The binder in this tutorial covers a largely helical surface of bacterial chorismate mutase, along with an adjoining loop. The surface mixes nonpolar side chains with charged and polar ones.

Target sequence: MLDTLKVSDGLFIPMKTVVACENLQDIRQEIDTIDQAIIRLLGQRSEYVQAAAKFKTSAQNVSAEDRVNAMMRQRRIWAEEAGISPDIVEKIYTELVQYFIQEEMKKWQQHAA

Starting minibinder, 64 residues: MSEMEFTWAMVMAKTDEEALAAKERFVRENKAISSDGKAVEENAEERYETFMENRDFFQDSAGL

The two are predicted to dock like this:
């Protein structure tokens, strides 16, 4: 039985359901399909993170720590709804935020040189 | 302490003293494993100064 994976532009891609997989190769193929969609969405996310630079203002009263904690609370809720550990999702998003801030720091240092 | 962890510690810092402490820790730990301790100090100072001069920009990135 085939299931569908919805991607960002509304396109559905048929894929085998878990119960329809008959061997490890079937499983690997479906995971590869899922991972490609995840990576595509991460690329889209990166575009919005980069675009945020022109909207950054210092007028907010909320600390960086409070913003991160609020972000992680919401992601943990979504993780539970999706049936995946909130702990691993929080680690993934912590790495993403840290990575993009480091990339911005590196860009500033290159221009300051 | 990695460069990424150093930057993150400064962004999450609530005081200038905490941000300075992150630099001091990064320098201490990286000099212990480096053949060029002066380069470690110079790189850390440059990153610290960049952060302190542009704090609002980098702290606004938290949560993106």

All structures and binding outcomes here are computational estimates, and none has been measured. Each variant is built from and compared with the reference, the best design so far. Substitutions are always in the binder, and their partners are marked as target residues.

Binder K14 forms a salt bridge with target E65, and binder F58 rests against target E104, M105 and W108. What happens with K14A and F58E?

Result: A large predicted loss, with no reliable placement of the binder. Alanine cannot keep the salt bridge, and glutamate would bring negative charge beside target E104. Either could be responsible.

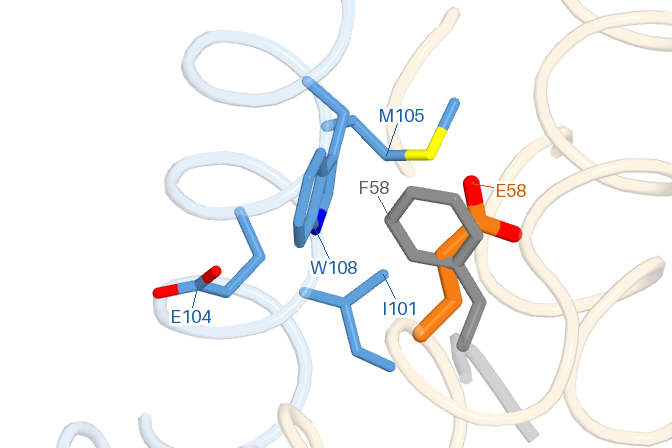
F58E near target I101, E104, M105 and W108, with the old side chain gray, the new one orange and target residues blue. Each close-up shows one of several predicted models, with close polar atoms joined by dashes; the text goes by what most predictions agree on, which may be fewer bonds.

Binder M12 lies against target E65 and V68, while binder A62 touches target A64 and hydrogen-bonds through its backbone to target R67. How do M12K and A62G fare?

Result: The variant ranks worse, and its position is uncertain. Lysine may suit the nonpolar target V68 poorly, but the two effects cannot be separated.

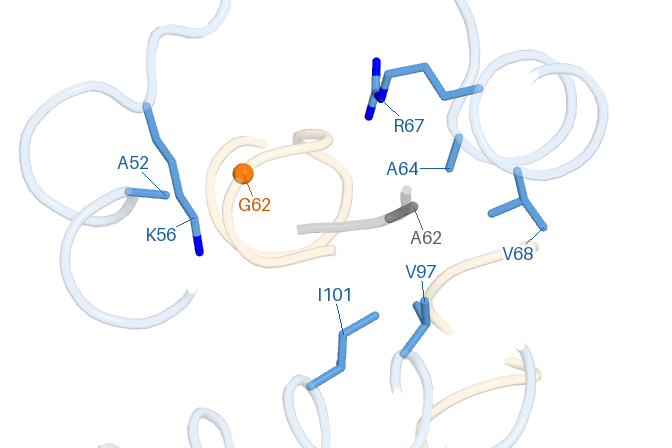
A62G near target A64, R67 and V68, with the variant laid onto the earlier design's pose.

Binder F57 meets target A53, K56, E104 and W108, next to binder F58. Binder Q59 and A62 both contact target A64 and R67. What do F57Y, F58Y, Q59D and A62L do together?

Result: The calculation disfavors them and finds no dependable arrangement. Burying the tyrosine hydroxyls could be costly, though any of the substitutions may contribute.

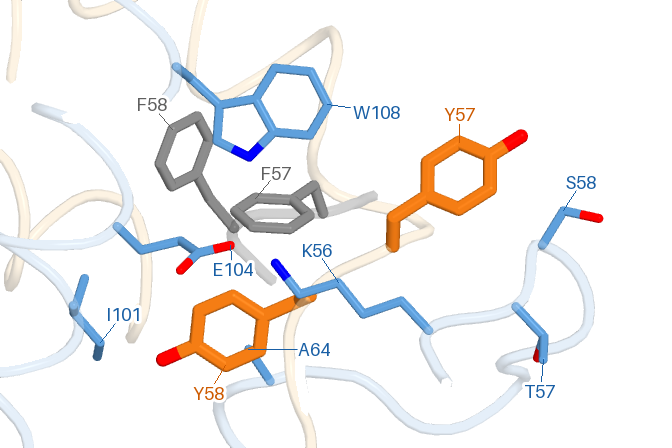
F57Y and F58Y near target K56, I101, E104 and W108.

Binder R47 hydrogen-bonds to target Q102 and lies along target M105 and Q109. Binder L64 touches target V49 and A52, its backbone bonded to target R45. What follows from R47N and L64R, with M12F beside target V68?

Result: A predicted loss, without a trustworthy model of the complex. Arginine would put positive charge near target R45 and a nonpolar patch, which is one possible cause.

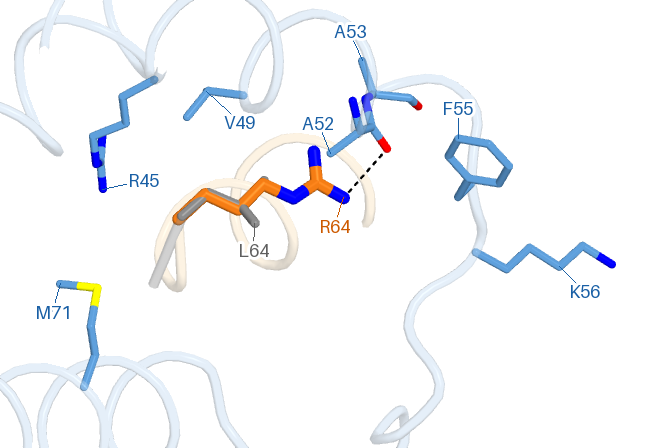
L64R near target R45, V49 and A52.

In the binder's first helix, M4 contacts target Q98 and Q102, V11 meets target I101, and M12 meets target E65 and V68. How does the complex respond to M4Y, V11S and M12V, plus F58Y beside target M105?

Result: The variant ranks far worse and cannot be placed with confidence. Shorter side chains at binder positions 11 and 12 may leave nonpolar target surface uncovered.

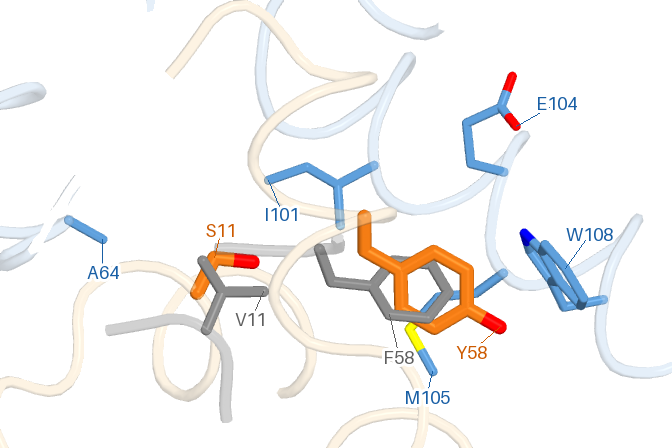
F58Y and V11S near target I101, E104, M105 and W108.

Binder T50 sits against target M105 and W108, whereas binder E3 and F51 only graze target Q102 and M105, respectively. What comes of E3Q, T50I and F51L?

Result: The ranking is about the same, and the reference stays. Isoleucine also reaches target Q109, which gains a hydrogen bond from binder N43. The backbone bonds from binder Q59 and A62 to target R67 disappear, perhaps offsetting this.

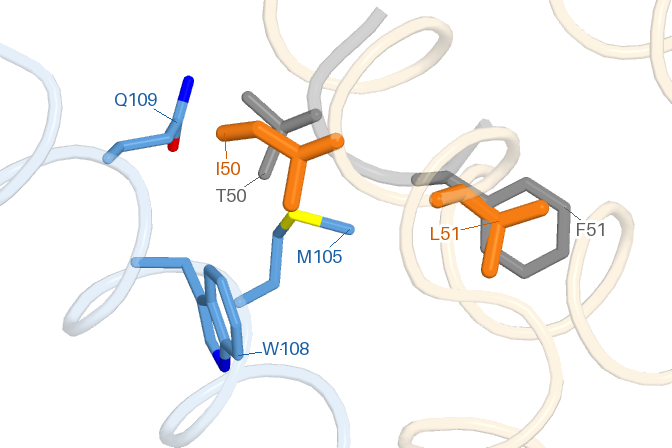
T50I and F51L near target M105, W108 and Q109.

Binder W8 nestles among target V68, V97, Q98 and I101. In the binder's tail, D60 pairs with target R67, S61 hydrogen-bonds to target K56, and G63 brushes target V68, M71 and V97. What about W8L, D60E, S61D and G63F?

Result: They are predicted to destabilize the complex greatly, leaving its geometry unresolved. Leucine may underfill the tryptophan's site, and the altered tail may no longer fit.

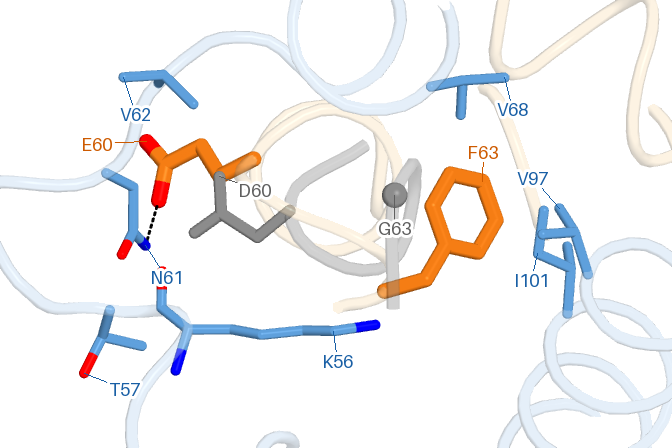
D60E and G63F near target K56, T57, V68, V97 and I101.

Binder N54 leans on target W108, binder M12 on target E65 and V68, and binder R47 bonds to target Q102. Where do M12Y, R47Q and N54P lead?

Result: To a large predicted loss, with no convincing binding arrangement. Tyrosine may fit less readily than flexible methionine, and proline may distort the binder's loop.

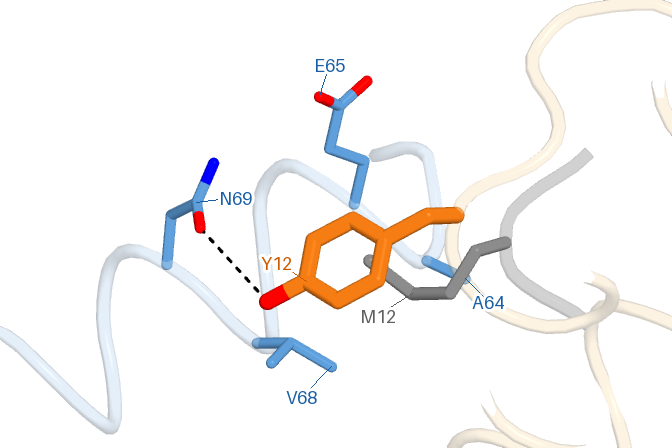
M12Y near target A64, E65, V68 and N69.

Binder E46 only just reaches target Q109, and binder N54 contacts target W108. What is the effect of E46L and N54K?

Result: The calculation is essentially indifferent, so neither is kept. Leucine makes fuller contact with target Q109, and lysine still lies against target W108, probably through its hydrocarbon stem.

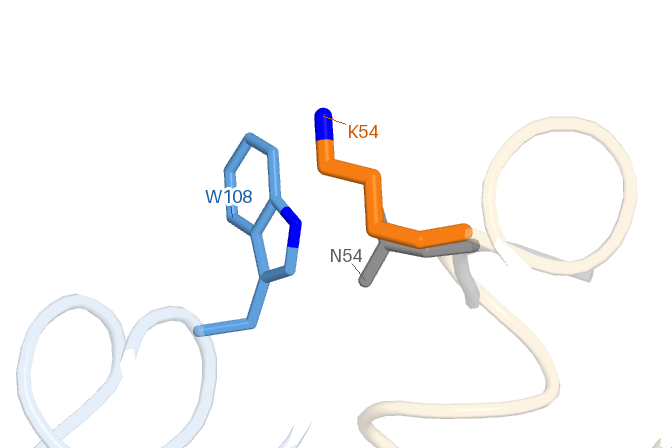
N54K beside target W108.

Binder F51 skims target M105, binder D56 touches target S58, and binder A62 contacts target A64 and R67. How do F51Y, D56S and A62G compare with the reference?

Result: They rank about level with it and are set aside. The glycine backbone now bonds to target E104, while binder L64 leaves target R45 and V49 for target A64 and V68. The tail seems able to rearrange, which makes M12K the likelier cause of the earlier loss with A62G.

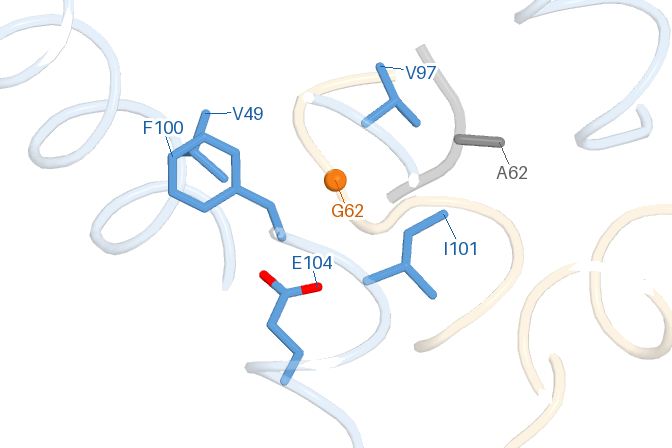
A62G near target F100, I101 and E104, with the old binder laid onto the new pose.

Binder D56 touches target S58, binder S61 meets target K56 and I101, and binder L64 meets target R45, V49 and A52. What happens with D56L, S61L and L64Y?

Result: There is no clear predicted change, and the reference stands. Binder L61 trades the serine's hydrogen bond for contact with target F100, I101 and E104, while binder L56 scarcely reaches target S58. Tyrosine retains target R45 and V49. Gains and losses may cancel.

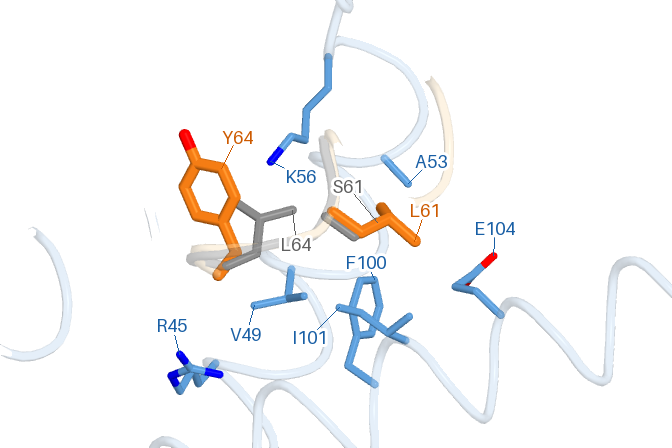
L64Y and S61L near target R45, V49, F100, I101 and E104.

Binder T50 adjoins target M105 and W108, binder G63 lightly touches target V68, M71 and V97, and binder L64 covers target V49 and A52. How do T50I, G63D and L64F fare?

Result: The calculation favors this variant, which becomes the reference. Aspartate forms a salt bridge with target R67, as binder D60 loses its own, and phenylalanine keeps the leucine's partners. Binder I50, N43 and E46 engage target Q109. Since T50I appeared in a neutral variant, the tail substitutions or the combination probably matter.

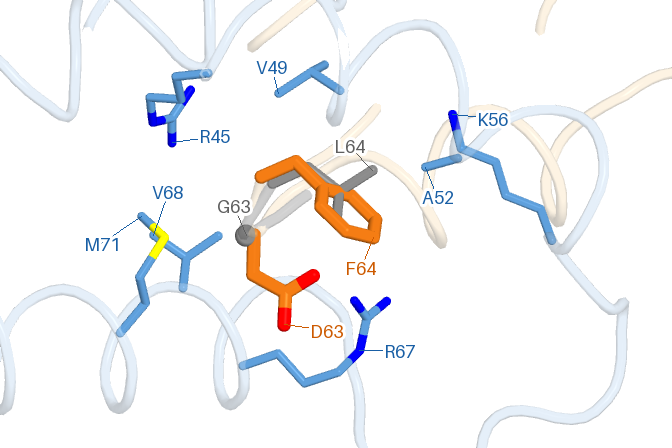
L64F and G63D near target R45, V49, A52, R67 and M71.

Binder R47 now hydrogen-bonds to target Q102 and Q109, binder D56 touches target S58, and binder S61 bonds to target K56. Binder E53 has no lasting partner. What do R47I, E53K, D56K and S61P bring?

Result: A predicted gain, and all are carried forward. Isoleucine keeps contact with target M105 and Q109 without the hydrogen bonds. Binder K56 runs along target T57, S58 and A59, bonding to the backbone of the first. Proline settles against target A64 and V68, and binder D60 regains its salt bridge. A stiffer tail and better loop coverage are plausible reasons.

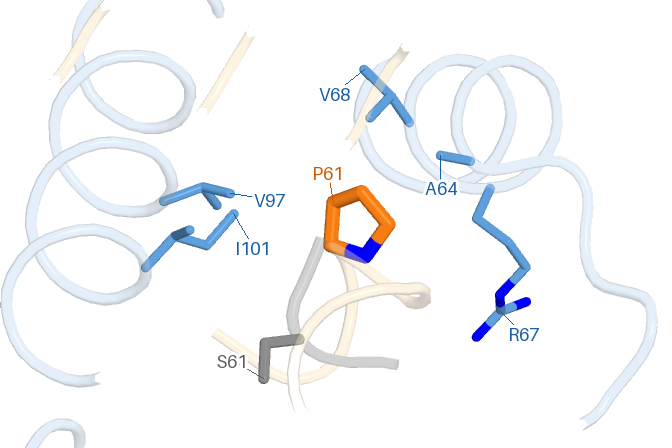
S61P near target A64, R67 and V68, with the old binder laid onto the new pose.

Binder N54 touches target W108, and binder D60 pairs with target R67. What follows from N54L and D60N?

Result: The variant is strongly disfavored by the calculation. Leucine still meets target W108, although binder F58 no longer does. Neutral asparagine stays beside target R67 but cannot form the salt bridge, a likely cost that is not isolated here.

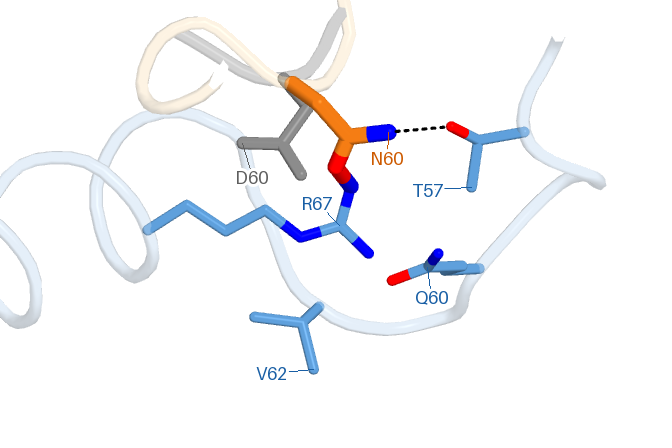
D60N near target T57, Q60, V62 and R67.

Binder M12 contacts target A64, E65 and V68, and binder K56 follows the target loop from T57 to A59. What about M12F and K56D?

Result: This pair ranks far worse. Phenylalanine loses target A64, and binder W8 loses target V68. Aspartate gives up target T57 but bonds to the backbone of target A59. The rigid ring may disturb the first helix's fit, though either substitution could matter.

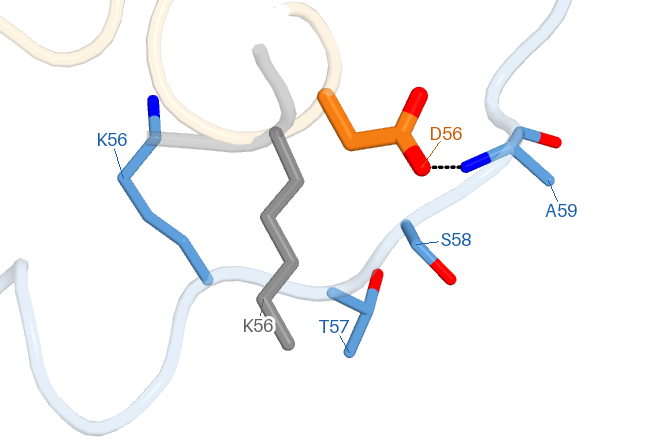
K56D near target K56, T57, S58 and A59.

Binder F57 lies against target A53, K56 and W108, while binder K38 makes no persistent target contact. How does the complex respond to K38E and F57L?

Result: They are predicted to stabilize it, and both enter the reference. Leucine keeps the same partners, binder F58 shifts from target W108 to I101, and binder Q59 bonds to the backbone of target S58. The smaller side chain may let its neighbors settle, although an indirect effect of K38E is possible.

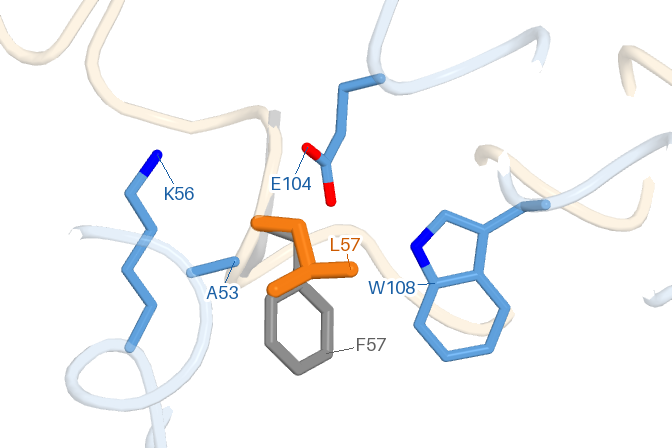
F57L near target A53, K56, E104 and W108.

Binder L57 occupies that same site, and binder R55 has no regular target partner. What do R55P and L57F do?

Result: The variant ranks worse. Phenylalanine keeps the leucine's contacts, but binder F58 returns from target I101 to W108, and binder T7 loses its hydrogen bond to target Q102. This fits a preference for leucine, though proline may also strain the helix.

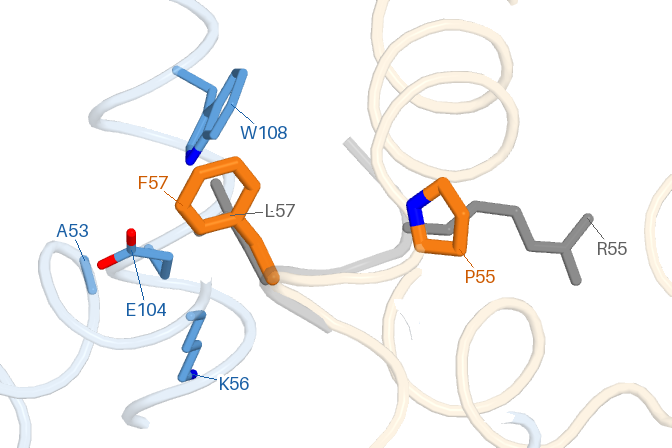
L57F and R55P near target A53, K56, E104 and W108.

The best design overall carries K38E, R47I, T50I, E53K, D56K, F57L, S61P, G63D and L64F. It ranks far better than the start, and its predicted interface is confident.

Final sequence: MSEMEFTWAMVMAKTDEEALAAKERFVRENKAISSDGEAVEENAEEIYEIFMKNRKLFQDPADF

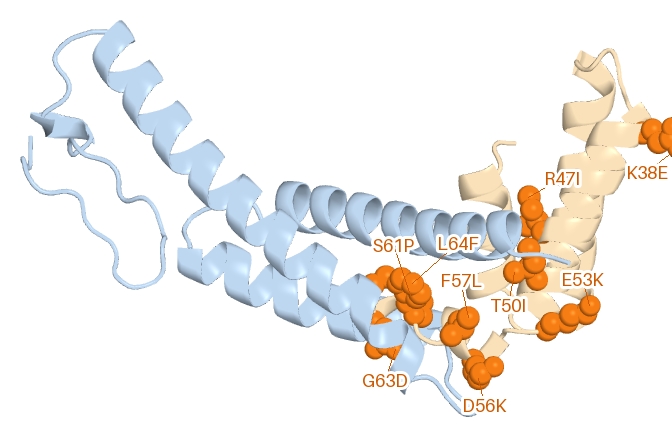
The final complex, with the target pale blue, the binder pale orange and side chains that differ from the start as orange spheres.

The predictions favor nonpolar cover over this target's helices, with the caution that no substitution was tested alone. Binder W8, V11 and M12 cover the patch around target V68, V97 and I101. Isoleucines at binder positions 47 and 50 lie over target M105, with binder F58 nearby. Leucine appears to suit binder position 57, against target A53 and W108. In the tail, binder P61 meets target A64 and V68, and binder F64 ends up among target V49, V97, F100 and I101.

The favored polar contacts pair binder D60 with target R67 and binder K14 with target E65, while binder K56 and Q59 line the target loop. Binder T7 hydrogen-bonds to target Q102, and binder N43 and E46 to target Q109.

The calculations suggest avoiding replacements for binder M12, F58 or D60, since every variant that changes one ranks worse. Shrinking binder W8 or V11, or placing arginine at binder position 64, also looks risky, on thinner evidence.